Scientist: The target is a bacterial thiopurine S-methyltransferase, with this sequence: MTEPDEATDERPGRAEGVDLREPSAWAERYDAGDTPWDCGGPHPEIARRIASGELAPTGGRRALVPGCGRGHDALALARAGWTVTAVDFAPGLAAELGPALAALGGEFVEANALEWQGEPVDLVLEHTFHCALPPTERPRWAALVARALRPRGTLAVLVFPADKPVSEGGPPHRTETAELSALLAPAFELVADEAVEQPLERRQWLERWARFRRTSDGA

The starting design is a 63-residue minibinder: MTARDEVREWLRAQAAHHFRKVGSANEEALQEFFEIFKRIFKDLPELVDEVANEVAEEYKASQ

Folding the sequences together gives this model.
Amino acid sequence: MTEPDEATDERPGRAEGVDLREPSAWAERYDAGDTPWDCGGPHPEIARRIASGELAPTGGRRALVPGCGRGHDALALARAGWTVTAVDFAPGLAAELGPALAALGGEFVEANALEWQGEPVDLVLEHTFHCALPPTERPRWAALVARALRPRGTLAVLVFPADKPVSEGGPPHRTETAELSALLAPAFELVADEAVEQPLERRQWLERWARFRRTSDGA
Amino acid sequence: MTARDEVREWLRAQAAHHFRKVGSANEEALQEFFEIFKRIFKDLPELVDEVANEVAEEYKASQ
């Protein structure tokens, strides 16, 4: 079925024959330049929040970027002084991103981010990894974030697509702050839910900015 | 274990924790708690209803 055939290509949930949990499916998209989620640099709102000091490494300096893609956000954090671990299973990302992060004191890990385990970090930055997952994987995402963050650590989320109708499916699958709160309870408290001041113009759905804090008492 | 089984186990754990904390699992409270998960797991609507019913029965049996 061709994508331009208006008679037969109409359904956002139609990902037949492509398992987006498989690395090879993502490798093909990267090789073909079919990466609409990649904005050619860090997301402008994330860059703004880094520059404002909201995402500055002040006491703890370790950050995790799961599902990092080409690593634009991860590199922006690293340039700001974070010791960044960026994780993605798509083949072909390591050749360029690995050395770039290593030069800044971080690392790239070619792995399924949902299975990543390591020393607790102070920050997890979430941008378009959660919404790319099949919804049945969302509990695993919540578990990842909970085990990755130290007590009182921060989860920062570029929430997207916040107003996409559920009926349109995905990816990207509808994601809104209330859903994240429900998935993350009781290990996290919502501490900010704000408008994005510098949204990406080509994104057709609402973006929001959310921060959660890992509770001191654990799960 | 299937993805459905993993979601079931997880959702039951979430519900158990929630109602232990708030101390209530009456019919209205159960419905409110599960409504957001029906939206999250829209492709598994029967699963969310099954878990909600199981939790309601377990709560009644514990009274």
């Amino acid at each position: 079925m061709t994508e331009p055939d208006e008679a037969t290509d109409e359904r956002p949930g139609r990902a037949e024959g492509v398992d987006l949990r498989e690395p090879s499916a993502w490798a093909e998209r990267y090789d073909a330049g079919d990466t609409p989620w990649d904005c050619g640099g860090p997301h402008p709102e994330i860059a703004r929040r880094i520059a404002s000091g909201e995402l500055a490494p002040t006491g703890g300096r370790r950050a995790l970027v799961p599902g990092c893609g080409r690593g634009h956000d991860a590199l922006a954090l690293a340039r700001a002084g974070w010791t960044v671990t960026a994780v993605d299973f798509a083949p072909g990302l390591a050749a360029e991103l690995g050395p770039a992060l290593a030069a800044l004191g971080g690392e790239f890990v070619e792995a399924n981010a949902l299975e990543w385990q390591g020393e607790p970090v102070d920050l997890v930055l979430e941008h378009t990894f959660h919404c790319a997952l099949p919804p049945t994987e969302r509990p695993r995402w919540a578990a990842l974030v909970a085990r990755a963050l130290r007590p009182r650590g921060t989860l920062a989320v570029l929430v997207f697509p916040a107003d996409k109708p559920v009926s349109e499916g995905g990816p990207p699958h509808r994601t809104e702050t209330a859903e994240l709160s429900a998935l993350l309870a009781p290990a996290f408290e919502l501490v900010a839910d704000e408008a994005v001041e510098q949204p990406l113009e080509r994104r057709q759905w609402l973006e929001r900015w959310a921060r959660f804090r890992r509770t001191s008492d654990g799960a | 274990m299937t993805a459905r089984d993993e979601v079931r186990e997880w959702l039951r754990a979430q519900a158990a924790h929630h109602f232990r904390k708030v101390g209530s699992a009456n019919e209205e409270a159960l419905q409110e708690f599960f409504e957001i998960f029906k939206r999250i797991f829209k492709d598994l609507p029967e699963l969310v209803d099954e878990v909600a019913n199981e939790v309601a029965e377990e709560y009644k049996a514990s009274q």

Where do they meet?

Colleague: The structures and binding outcomes here all come from computational prediction rather than measurement. The site is mostly helical, spanning target residues P135 to R140 and E176 to P186, along with V166. Any residue numbered above 63 is the target's.

On the binder's first helix, A3, E6, V7 and W10 face the target's T136, P139, R140 and L183, while Q14 and H17 reach the stretch from A182 to P186. The second helix contributes I36, F37, R39 and I40, and the following loop adds F41 and K42. Each mutant is compared with the parent, meaning the best design so far.

Scientist: Does H17M/R39V raise, lower or preserve binding to the target?

Colleague: It lowers predicted binding sharply. In the parent, H17 rests against the target's P186, and R39 forms a salt bridge with E176. Valine cannot pair with a carboxylate, which may contribute, but the mutant has no reliable pose in which to check the new contacts.

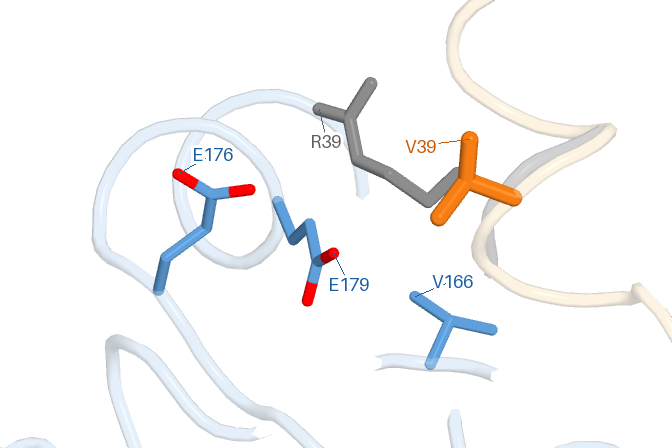
R39V is overlaid on the parent's pose, with the old side chain gray, the new one orange, and target residues V166, E176 and E179 blue. Here and below, any dashes link polar atoms that lie close in one sampled model; the discussion ignores those that don't recur across predictions.

Scientist: If V7P/R39F were built, would it beat the parent?

Colleague: Probably not; it is predicted to fall far short. The binder's V7 touches the target's T136 from within the first helix, where proline would remove a backbone hydrogen bond and could cause a kink. Phenylalanine also lacks the charge that pairs R39 with E176. Either could be responsible.

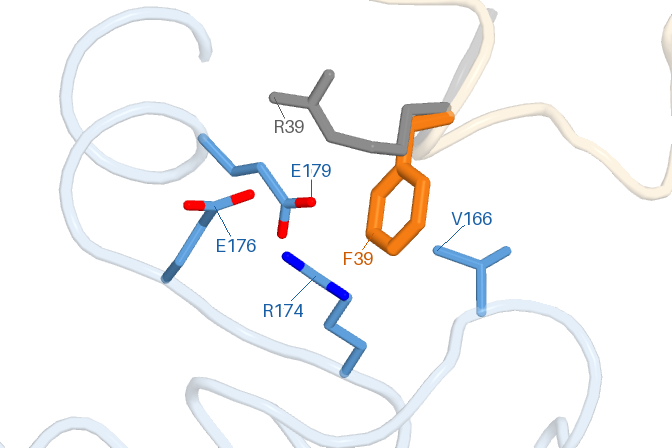
R39F is overlaid on the parent's pose near target residues V166, R174, E176 and E179.

Scientist: Would I40V/F41V disrupt binding?

Colleague: Yes, severely, according to the prediction. The binder's I40 lies against the target's E179 and L183, while F41 covers P135, T136 and P139. Both replacements are still hydrophobic but smaller, so they may fail to reach those surfaces.

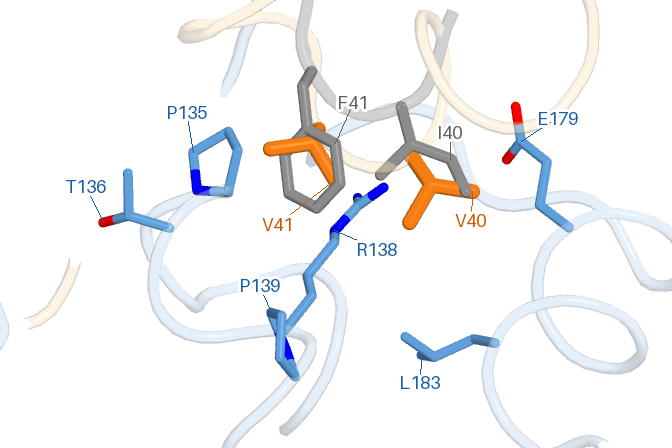
I40V/F41V is shown with target residues including P135, T136, P139, E179 and L183.

Scientist: Does W10A/H17Y strengthen binding, weaken it or leave it alone?

Colleague: It is computed to weaken it greatly. The binder's W10 spans the target's P139 and L183, linking the two sides of the site, and alanine probably leaves a gap there. Tyrosine also brings a larger ring to the position facing P186, and the two effects cannot be separated.

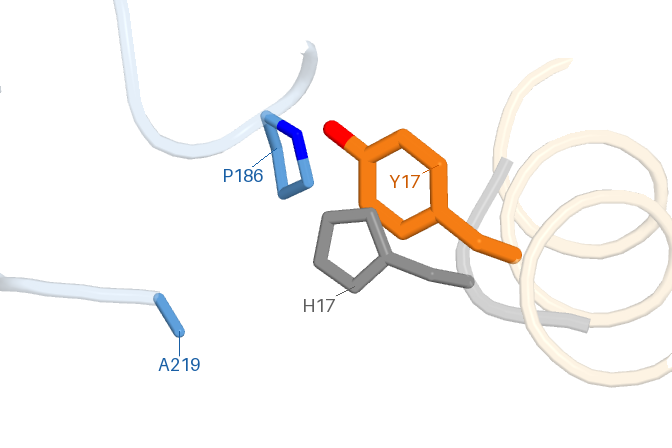
H17Y is overlaid on the parent's pose with target residues P186 and A219.

Scientist: Suppose Q14V/F37T were made. Would it outdo the parent?

Colleague: That is unlikely; its expected binding is far poorer. The binder's Q14 hydrogen-bonds to the target backbone at A182 and A185, which a valine side chain cannot do. Threonine replaces the ring that F37 sets against A182. Both newcomers also branch close to the backbone, which tends to be unfavorable in helices.

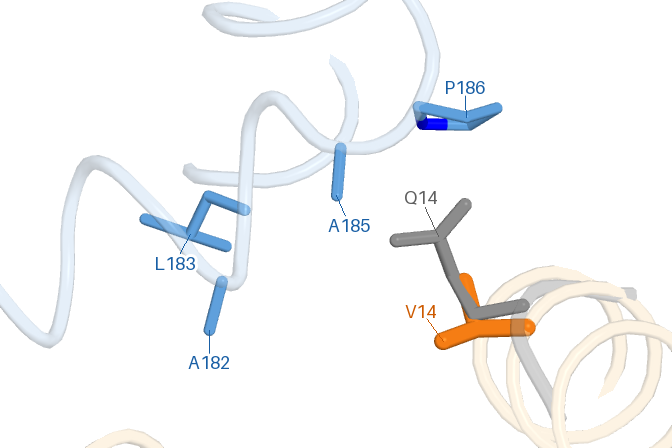
Q14V is overlaid on the parent's pose beside target residues A182, L183, A185 and P186.

Scientist: Would V7Y/W10M interfere with binding?

Colleague: Yes, modelled binding suffers badly. These positions sit about one helical turn apart. Tyrosine may crowd the target's T136 where valine fits, and flexible methionine may cover P139 and L183 less firmly than tryptophan. The mutant's placement is too uncertain to confirm either idea.

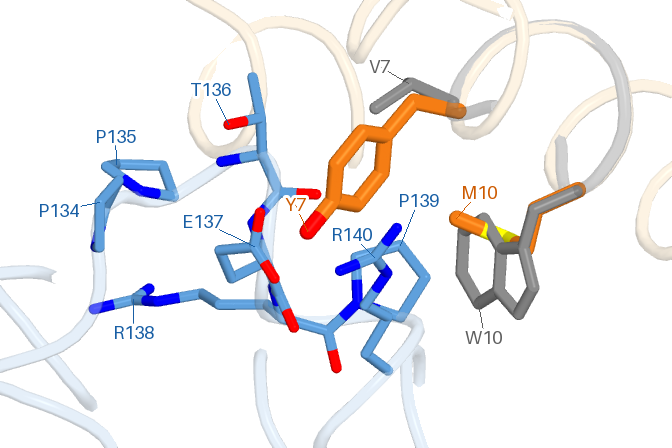
V7Y/W10M is overlaid on the parent's pose along target residues P134 to R140.

Scientist: With F37L/F41N, does binding rise, fall or hold?

Colleague: It falls steeply in the prediction. Leucine keeps a nonpolar group at the position facing the target's A182, but asparagine puts a small polar amide where F41 meets P135, T136 and P139. Proline rings suit a nonpolar partner, so F41N is a plausible cause, though it is not isolated.

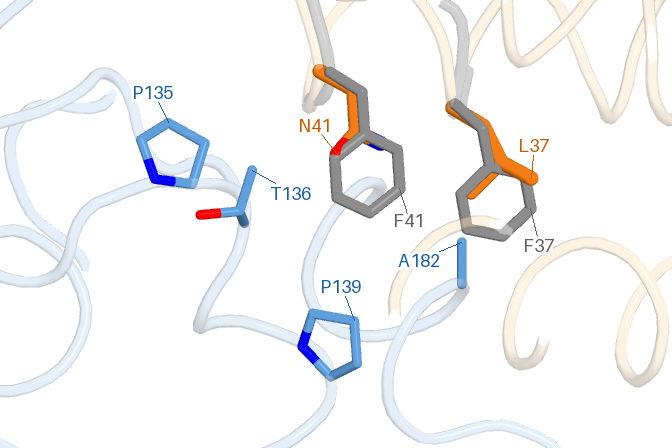
F37L/F41N is overlaid on the parent's pose with target residues P135, T136, P139 and A182.

Scientist: Assuming V7N/R39I were built, would it bind better than the parent?

Colleague: Probably not; it is expected to trail by a wide margin. Asparagine is a poor helix former and a polar substitute for the valine against the target's T136. Isoleucine has neither the reach nor the charge of arginine for E176. Both halves of the interface may suffer.

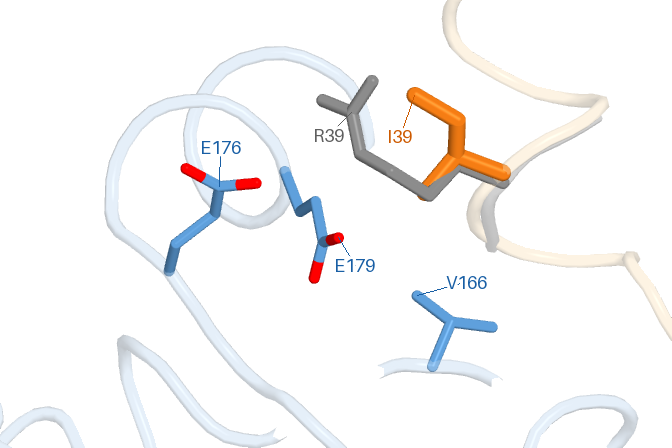
R39I is overlaid on the parent's pose near target residues V166, E176 and E179.

Scientist: Would I40V/F41S disturb binding?

Colleague: Yes, a large loss is predicted. Valine again shortens the side chain facing the target's E179 and L183, and serine offers little to cover P135 and P139. Every mutant so far that replaces F41 fares badly, which suggests the ring matters, although each carries a second substitution.

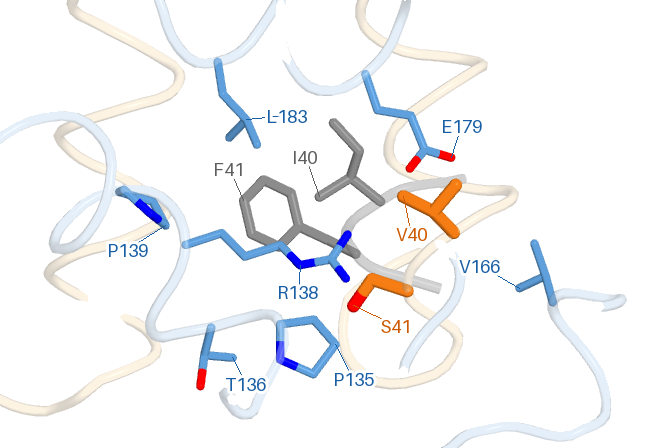
I40V/F41S is overlaid on the parent's pose with target residues including P135, P139, E179 and L183.

Scientist: Does E6D/F37W raise, lower or preserve binding?

Colleague: It lowers computed binding greatly. The binder's E6 forms a salt bridge with the target's R140, and aspartate keeps the charge with less reach. Tryptophan may be too bulky where F37 meets A182. This pair alone cannot tell us which matters.

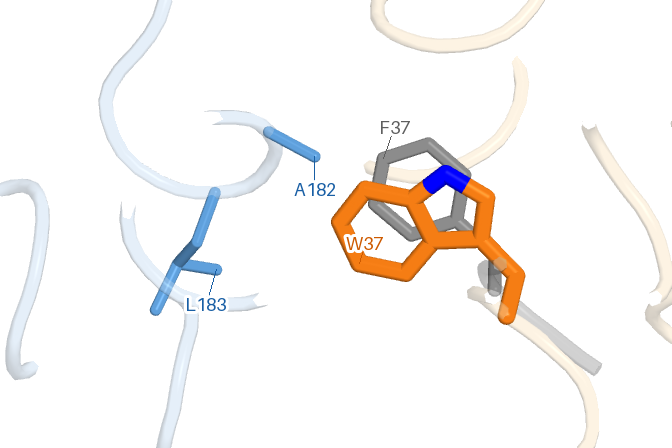
F37W is shown beside target residues A182 and L183.

Scientist: If W10E/R39H were made, would it surpass the parent?

Colleague: Probably not; the prediction puts it far behind. Glutamate brings a charge to the nonpolar patch formed by the target's P139 and L183, where shedding water would probably be costly. Histidine, shorter than arginine and mostly neutral, is unlikely to keep the salt bridge to E176. The starting design remains the parent.

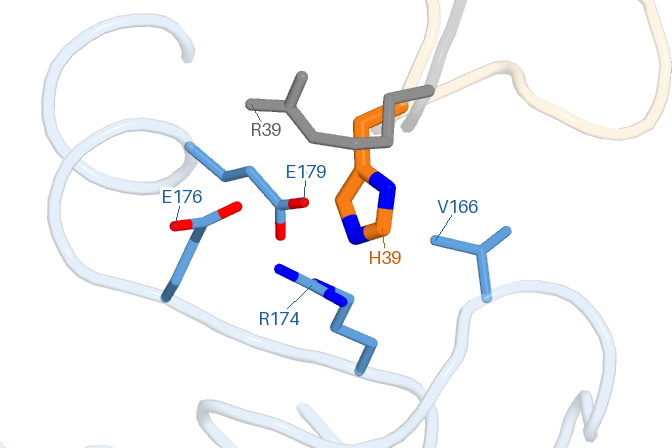
R39H is overlaid on the parent's pose near target residues V166, R174, E176 and E179.

Scientist: Would E6D/W10L disrupt binding?

Colleague: No, it enhances predicted binding, and this mutant becomes the parent. L10 keeps tryptophan's contacts with the target's P139 and L183. D6 gives up the salt bridge to R140 and rests against P139, which the binder's V7 now reaches too.

A compact leucine may let the first helix settle more snugly, filling the patch better than alanine, methionine or glutamate, though neither substitution can take sole credit. Since E6D is acceptable here, F37W looks the likelier problem in E6D/F37W.

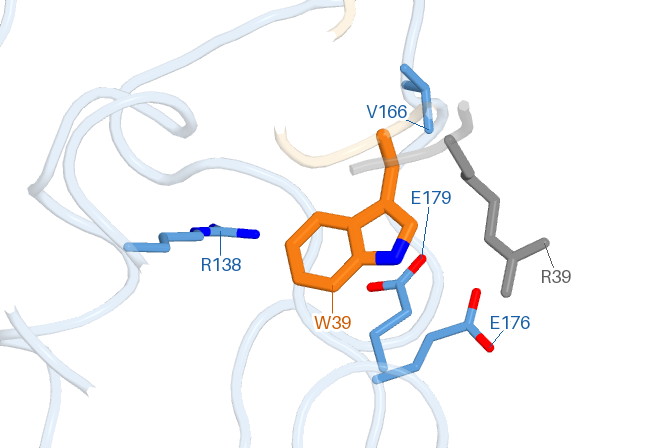
R39W is shown with target residues R138, V166, E176 and E179.

Scientist: How does V7Q/R39W compare with the starting design, which is its parent?

Colleague: That mutant precedes E6D/W10L in the series, and its predicted binding is far worse, so neither substitution is kept. Glutamine is longer and more polar than the valine against the target's T136, and tryptophan replaces the charge facing E176 with a bulky ring. Either may spoil the fit. The parent from here on carries E6D/W10L.

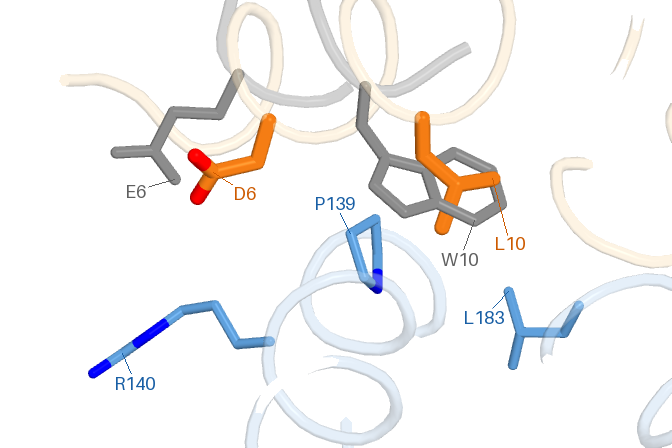
E6D/W10L is shown with target residues P139, R140 and L183.

Scientist: Assuming F34K/K42P were added, would it beat that parent?

Colleague: Most likely, yes; modelled binding improves, and both substitutions are carried forward. The binder's K42 touches the target's V166, whereas P42 touches both V166 and P135. Nearby, L44 gains a contact with T136, and R39 leaves its salt bridge with E176 and lies against E179. Proline may stiffen the loop in a shape that suits the site. Position 34 makes no lasting target contact with either side chain, so the contacts do not explain any part it plays.

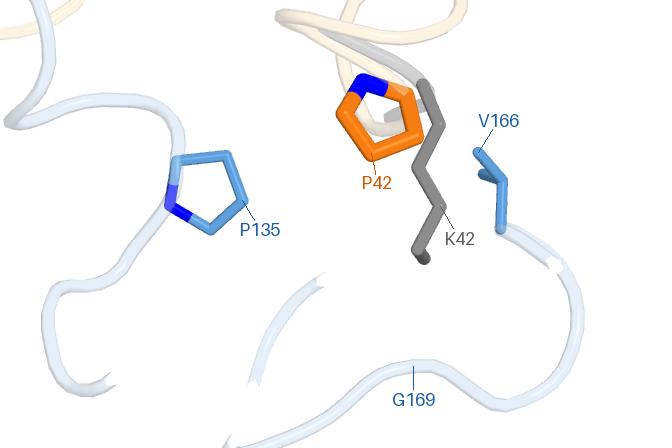
K42P is shown with target residues P135, V166 and G169.

Scientist: Would H17L/R39H disrupt binding?

Colleague: No, predicted binding looks about the same, so the parent stays. L17 keeps the contact with the target's P186 and adds A185. H39 still touches V166 and E179, with a hydrogen bond to E179 replacing arginine's salt bridge. It also avoids placing a positive charge near the target's R174, so gains and losses may cancel.

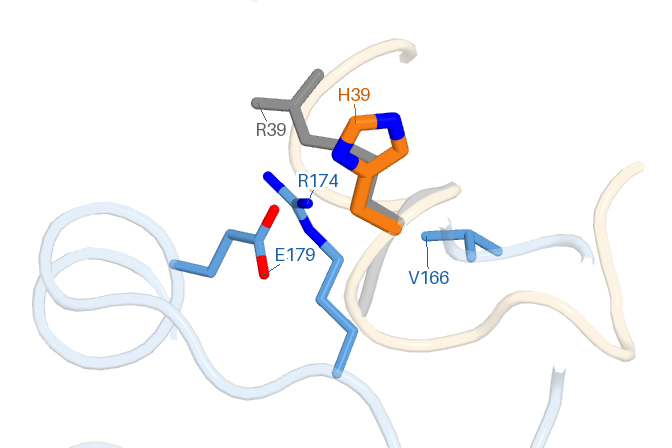
R39H is shown with target residues V166, R174 and E179.

Scientist: Which design comes out best overall?

Colleague: The one carrying E6D/W10L/F34K/K42P. It is predicted to bind far better than the starting design, with a confidently modelled interface. Its sequence is: MTARDDVRELLRAQAAHHFRKVGSANEEALQEFKEIFKRIFPDLPELVDEVANEVAEEYKASQ

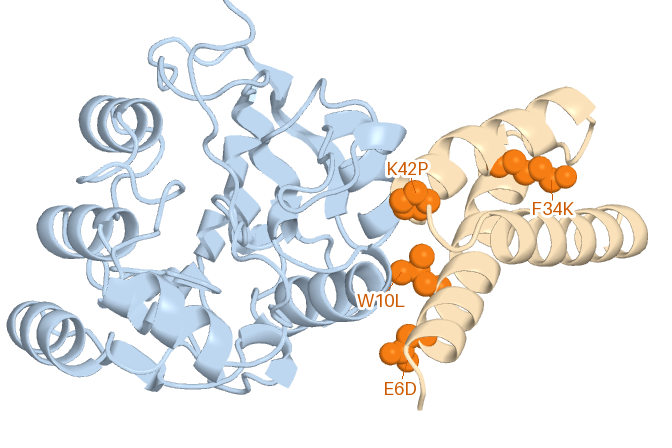
The whole final complex is shown with the target pale blue, the binder pale orange and the side chains that differ from the start as orange spheres.

Scientist: What does this target want from a binder?

Colleague: The predictions favor well-fitted nonpolar side chains over the target's P135, T136, P139, A182 and L183: compact V7 and L10, aromatic F37 and F41, and I36 and I40, with I40 also making a backbone hydrogen bond to R138. They favor a loop with P42 against P135 and V166 and L44 against T136, and they retain Q14 bonding to the target backbone.

The original salt bridges appear dispensable, and in the best design positions 17 and 39 accept leucine and histidine together. The predictions argue against shrinking I40 and F41, putting a tiny or charged residue at 10, enlarging F37, or placing proline, bulky or polar residues at 7. Because the substitutions come in pairs, each single-position preference remains an inference.